# Substitutions in a nanobody designed against ClpS

The target is a Bacteroidota protein containing the core domain of the adaptor ClpS: MKPLEHLFESEEELLVEELVDQEEHDLVVFNDDVNTFDHVSKVLIKVCKHSQEQAEQCTMIIHYKGKCSVKKGSVSKLKPMCESILDAGIQASIL

The starting nanobody is: QVQLQESGGGLVQPGGSLRLSCAASGTIVSRNVMGWYRQAPGKERELVASILTNGITLYAESVEGRFTISRDNVKNTLYLQMNSLKPEDTAMYYCRDFKTESWGQGTQVTVSS

In silico complex, binder last:
Amino acid sequence: MKPLEHLFESEEELLVEELVDQEEHDLVVFNDDVNTFDHVSKVLIKVCKHSQEQAEQCTMIIHYKGKCSVKKGSVSKLKPMCESILDAGIQASIL
Amino acid sequence: QVQLQESGGGLVQPGGSLRLSCAASGTIVSRNVMGWYRQAPGKERELVASILTNGITLYAESVEGRFTISRDNVKNTLYLQMNSLKPEDTAMYYCRDFKTESWGQGTQVTVSS
């Protein structure tokens, strides 16, 4: 039964990490004067899996209001997306 | 080559209305995200109205409920209906094609008390 106890300990550690990671956060993209509408929209489609309609709407909201929440989720889900957006030269944060 | 030609500006009294037109060539208004900007003397250009490819419209808070953006796909023309005009709406108005990043030359709107 020792192998089963090891499996349970692994599963409990994964469950604890998943529970801590369950808090919902916002991935927020900020307006800047450098990036074109088309570039921001394409990045949102590629990274955040936006439809074309969702990406256009979010990018326009960024132009009007200075920022837009583009994805919601756990920190572990959002972190690689945020890093990809930053790598594309677009200002973003997890809040 | 994209060309955008604004027209319909003029002098109007407070509370009045104007309809701006933006005739486009070398681009397809119905296939692009389009918008209207304005620039008052000494101020930065601001986005006031936009229309997405699916027809959803968005407005700056300062004009919401008073301005209406629309398009005529047959005439390839973008419109801005401006109602309940105020002196603070005085500006040069520009049409923009967000896909090509093209601007028109502008049409002056003056709202004098």

The site is mostly helical. It includes the target's hydrophobic Phe37, Met60, Ile61 and Tyr64, along with its acidic Asp38, Glu53 and Glu56. Residues are numbered sequentially along each chain, without an antibody numbering scheme.

Nothing here is measured: every structure and every effect on binding comes from structure prediction. Each step modifies the working design, the best so far, and is compared with it.

## F98M

Q: What happens when methionine replaces Phe98 in the binder's CDR3?

A: The substitution is predicted to impair binding severely. Phe98 rests against the target's Phe37 and Met60, and with methionine the nanobody cannot be placed reliably. A flexible chain may be a poor substitute for the broad, rigid ring.

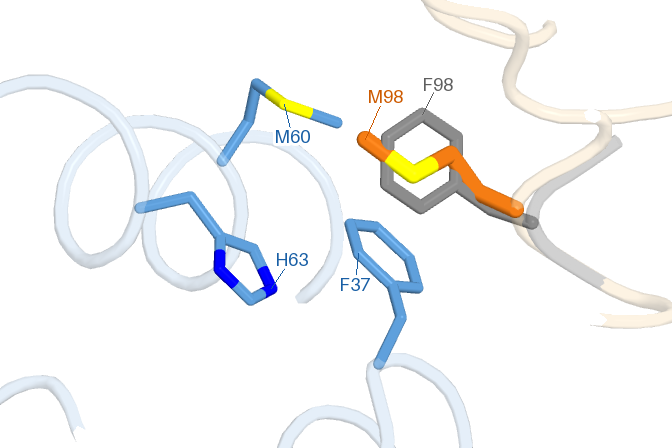
F98M beside the target's Phe37, Met60 and His63, with the old side chain gray, the new one orange and target residues blue. Throughout, dashed lines are the polar contacts of just the one model drawn; the text goes by what most predictions agree on, which may be fewer bonds.

## N32Y and V33I

Q: How do two larger CDR1 residues, Tyr32 and Ile33, fare together?

A: The pair is predicted to impair binding greatly. Asn32 makes no consistent target contact, while Val33 lies against the target's Phe37 and Glu56. The variant gives no dependable pose, and this step cannot separate the two effects.

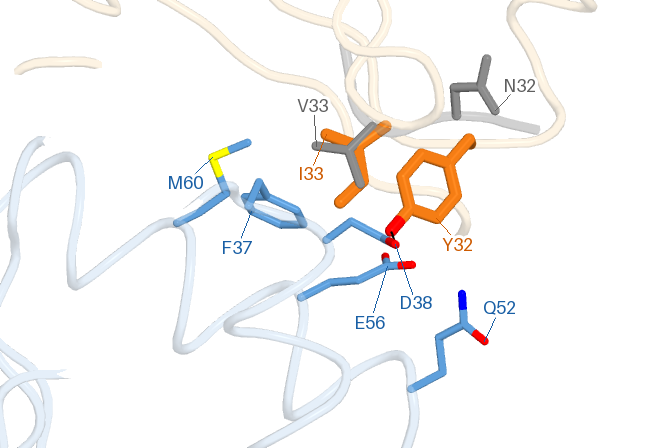
V33I and N32Y near the target's Phe37, Asp38, Gln52, Glu56 and Met60.

## R31K and N32Y

Q: What if N32Y comes with R31K, which keeps a positive charge in CDR1?

A: This is also predicted to impair binding sharply. Neither original residue touches the target steadily, so direct contacts do not explain why the nanobody's placement becomes uncertain.

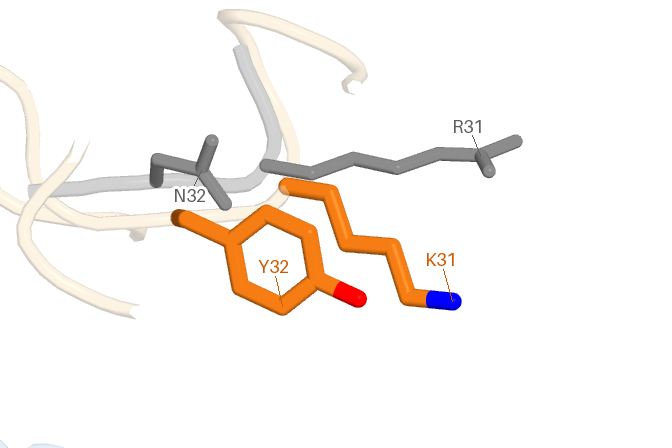
R31K and N32Y, with no target residue near enough to draw.

## N32Y

Q: What does N32Y do alone?

A: By itself it is predicted to impair binding severely, again leaving no trustworthy pose. Asn32 has no regular target contact to lose, so the bulky ring may instead disturb the shape of CDR1.

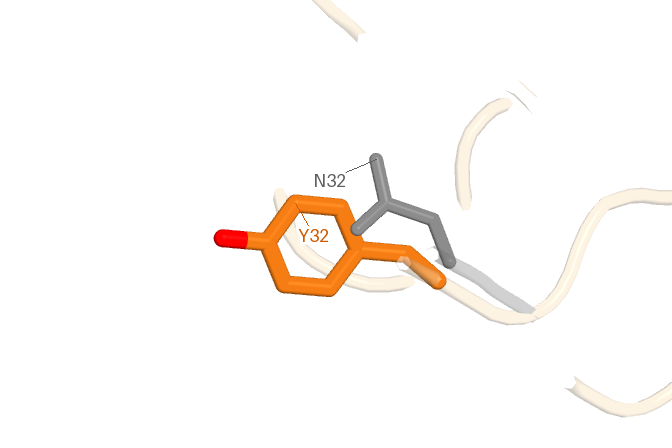
N32Y laid onto the working design's pose, with no target residue near enough to draw.

## N32Y and L58F

Q: And if N32Y is paired with L58F in CDR2?

A: The combination is predicted to impair binding, though less drastically. Tyr32 finds no steady partner. Like Leu58, Phe58 touches the target's Met60 and Tyr64, and it adds Gln57 and Ile61. However, its backbone hydrogen bond to Tyr64 is gone, and the binder's Ser50 and Ala60 stop packing against that tyrosine. The wider reach appears to cost a close fit around Tyr64.

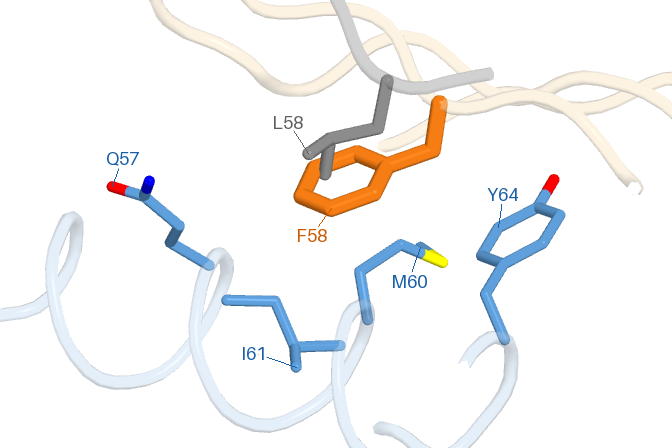
L58F among the target's Gln57, Met60, Ile61 and Tyr64.

## V33I

Q: What does V33I, a single extra carbon in CDR1, do alone?

A: It is predicted to impair binding greatly. Valine sits against the target's Phe37 and Glu56, whereas isoleucine yields no reliable complex. There may be little room to spare here.

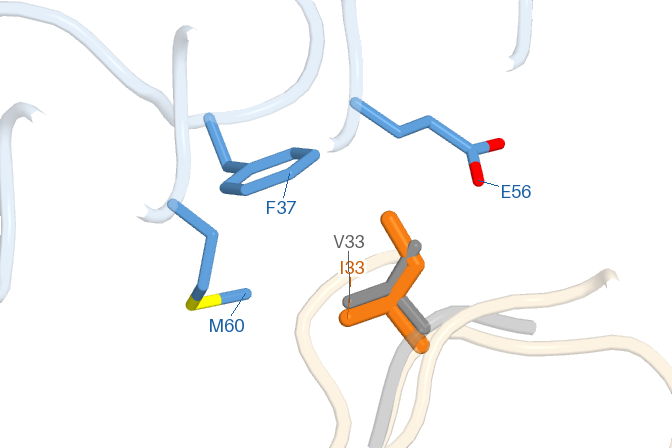
V33I beside the target's Phe37, Glu56 and Met60.

## S50D

Q: What follows when Ser50 in CDR2 becomes aspartate?

A: A large impairment of binding is predicted. Ser50 nestles against the target's Met60 and Tyr64, making both backbone and side-chain hydrogen bonds with the latter. With aspartate the pose is uncertain, plausibly because a charge is costly to bury beside these residues.

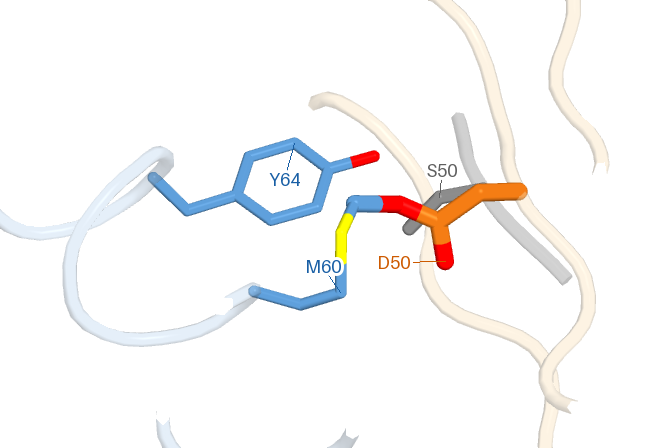
S50D beside the target's Met60 and Tyr64.

## V33I and L58F

Q: How does enlarging both Val33 in CDR1 and Leu58 in CDR2 turn out?

A: Together, V33I and L58F are predicted to impair binding severely. The original residues cover the target's Phe37, Glu56, Met60 and Tyr64, but the variant cannot be positioned with confidence. V33I alone behaves similarly, so the phenylalanine's share is unclear.

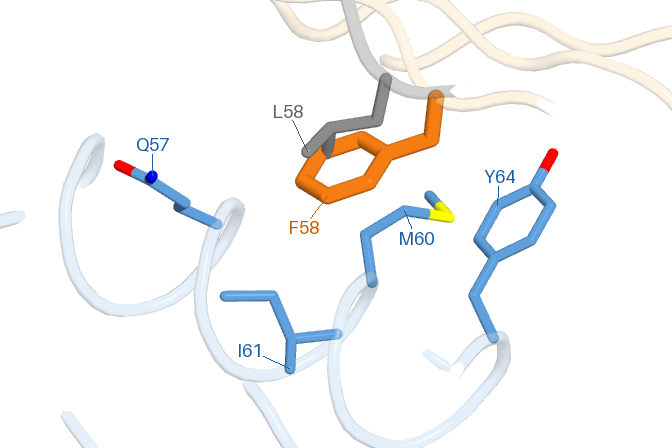
L58F with the target's Gln57, Met60, Ile61 and Tyr64.

## Y59H

Q: What is the effect of histidine in place of CDR2's Tyr59?

A: Predicted binding is essentially unchanged, and the starting sequence remains the working design. Either ring only grazes the target's Tyr64, which fits a position at the margin of the interface.

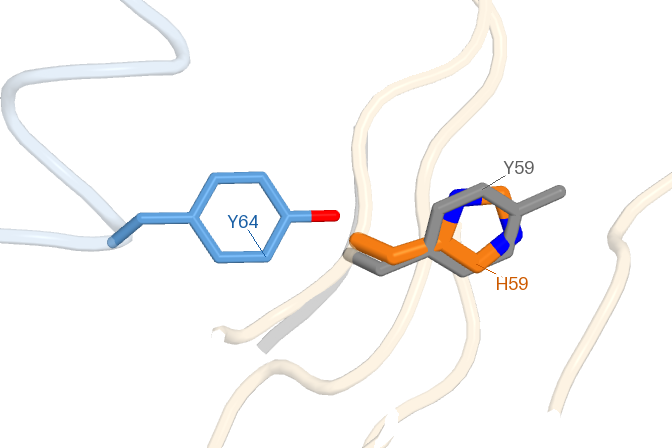
Y59H near the target's Tyr64.

## R31K and V33A

Q: What if CDR1's Val33 shrinks to alanine, alongside R31K?

A: The pair is predicted to impair binding greatly, and no dependable pose emerges. Alanine lacks the branches that valine sets against the target's Phe37 and Glu56. Arg31 has no steady contact, so lost packing is the likelier cause, although neither substitution is tested alone.

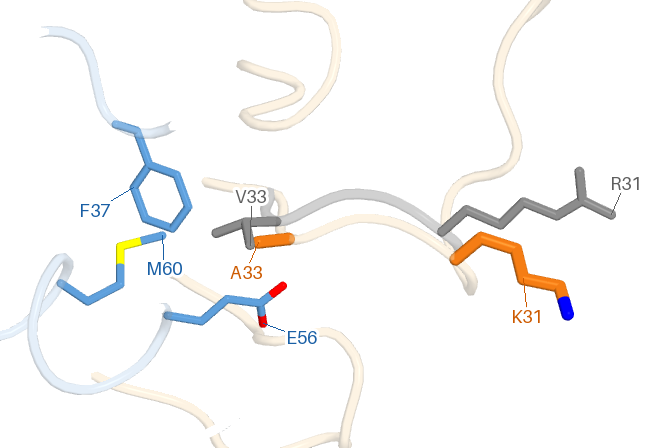
V33A and R31K with the target's Phe37, Glu56 and Met60.

## T53S

Q: What comes of trimming Thr53 in CDR2 to serine?

A: T53S is predicted to improve binding and joins the working design. Serine keeps both the backbone and side-chain hydrogen bonds to the target's Glu56, while giving up threonine's packing against it. The binder's Ala49 also loses a backbone hydrogen bond to the target's Tyr64. These losses do not explain the gain, though removing a methyl group may let the hydroxyl sit more comfortably.

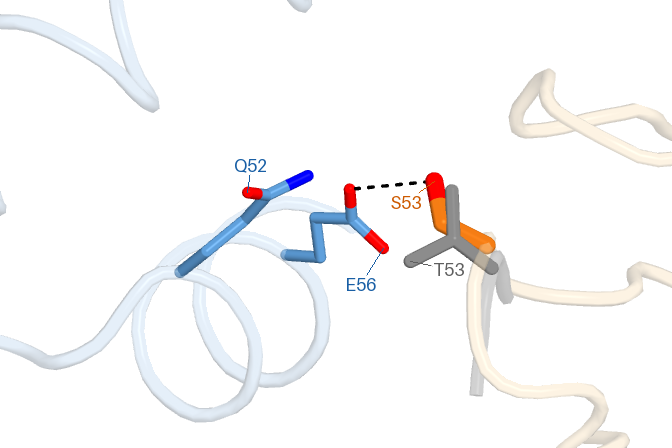
T53S beside the target's Gln52 and Glu56.

## S53G and Y59A

Q: How does CDR2 respond when the new Ser53 becomes glycine and Tyr59 becomes alanine?

A: These substitutions are predicted to impair binding. Glycine retains the backbone hydrogen bond to the target's Glu56 but has no hydroxyl to offer it. Position 59 still only brushes the target's Tyr64, which makes glycine the more likely cause.

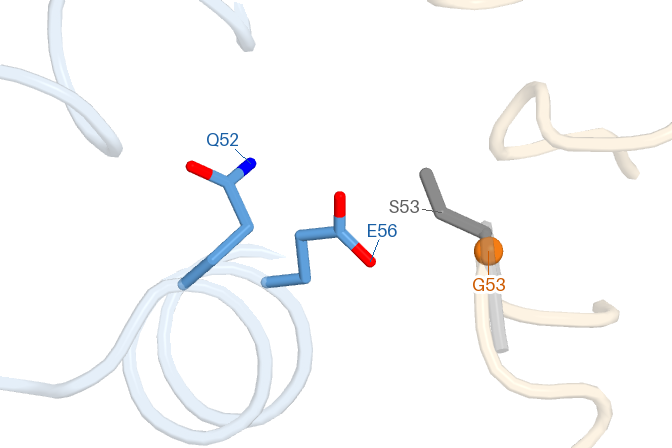
S53G beside the target's Gln52 and Glu56.

## Y59K and R96H

Q: What about lysine at position 59 in CDR2, with histidine replacing Arg96 in CDR3?

A: The pair is predicted to improve binding, and both are carried forward with T53S. Lys59 skims the target's Tyr64 as tyrosine does. Arg96 has a faint contact with the target's His63, while His96 has no steady partner. Moving a positive charge might suit this acidic target, but the contacts do not explain the gain, and neither substitution can be credited alone.

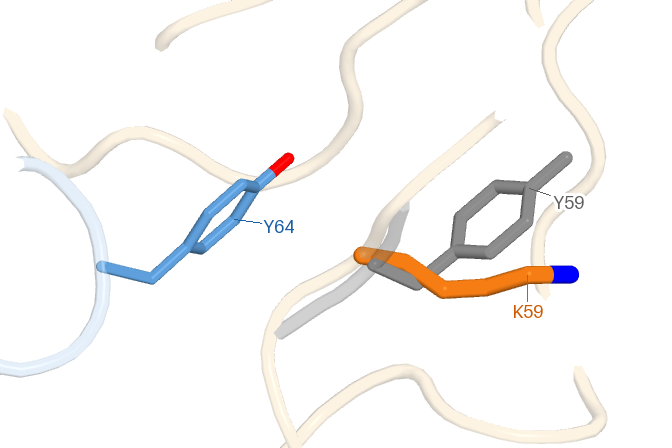
Y59K near the target's Tyr64.

## S50K and L52E

Q: What happens when CDR2 takes on opposite charges, Lys50 and Glu52?

A: They are predicted to impair binding severely, leaving the pose unresolved. Ser50 normally meets the target's Met60 and Tyr64, and Leu52 lies across its Glu56, Gln57 and Met60. Lysine may crowd the first spot and glutamate may repel Glu56, but the effects cannot be separated.

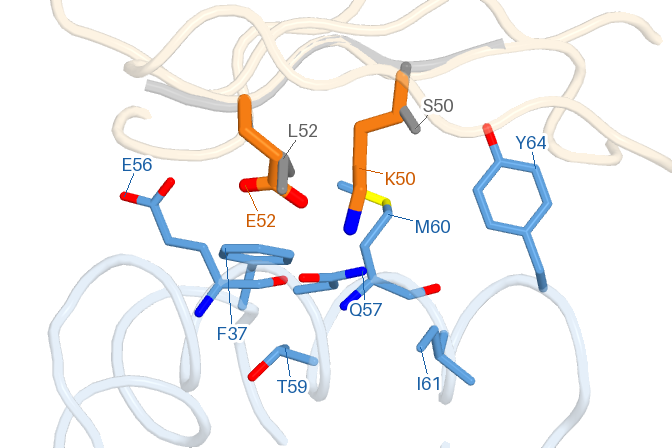
L52E and S50K laid onto the working design's pose, with target residues including Glu56, Gln57, Met60 and Tyr64.

## S53G

Q: What does S53G do by itself in CDR2?

A: On its own, glycine is predicted to impair binding, so serine stays. The backbone hydrogen bond to the target's Glu56 survives and the side-chain bond disappears. This suggests that the hydroxyl matters, although glycine may also loosen the loop.

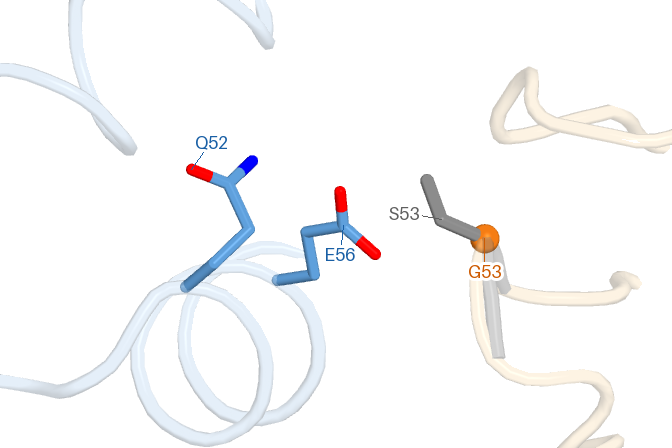
S53G with the target's Gln52 and Glu56.

## S50D in the updated working design

Q: How does S50D fare with T53S, Y59K and R96H in place?

A: It is again predicted to impair binding greatly and is not kept. This time there is a pose, and Asp50 preserves serine's contacts with the target's Met60 and Tyr64. Elsewhere, the binder's Leu52 loses its packing against Met60, and its Glu101 loses a hydrogen bond to the backbone of the target's Phe37. A poorly solvated charge may unsettle the interface even when its own contacts look intact.

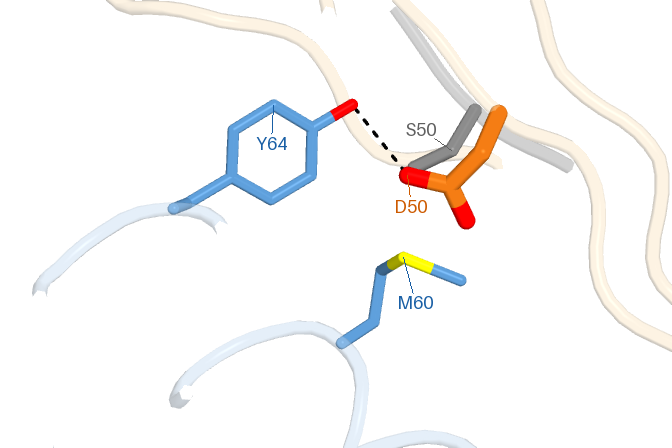
S50D with the target's Met60 and Tyr64.

## The resulting design

The best design carries T53S, Y59K and R96H, which together are predicted to improve binding greatly over the start, with a confidently modelled interface.

Its sequence is: QVQLQESGGGLVQPGGSLRLSCAASGTIVSRNVMGWYRQAPGKERELVASILSNGITLKAESVEGRFTISRDNVKNTLYLQMNSLKPEDTAMYYCHDFKTESWGQGTQVTVSS

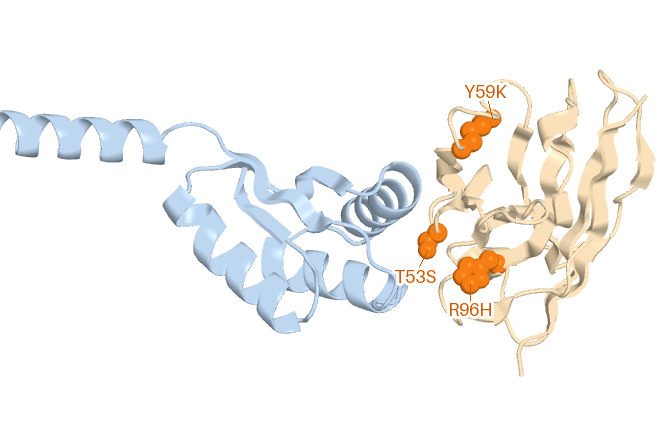
The whole final complex, with the target pale blue, the binder pale orange and the side chains changed by T53S, Y59K and R96H as orange spheres.

## What this target wants from a binder

The predictions favor close hydrophobic packing over the target's Phe37, Met60 and Tyr64. The binder supplies it through a compact Val33, an aromatic Phe98 and leucines at 52 and 58, with framework Leu47 and Ala60 also meeting Tyr64.

Small, neutral hydroxyl side chains are favored at binder positions 50 and 53, where serines hydrogen-bond to the target's Tyr64 and Glu56, respectively. In CDR3, Lys99 forms a salt bridge with the target's Asp38 and Glu101 contacts its Thr36 and Phe37, though neither position is varied. Lys59 and His96 are favored as a pair despite little direct contact.

The predictions argue against charge at position 50, tyrosine at 32, isoleucine at 33, glycine at 53 and methionine at 98. Ala33, Glu52 and Phe58 also call for caution, although they appear only in combinations.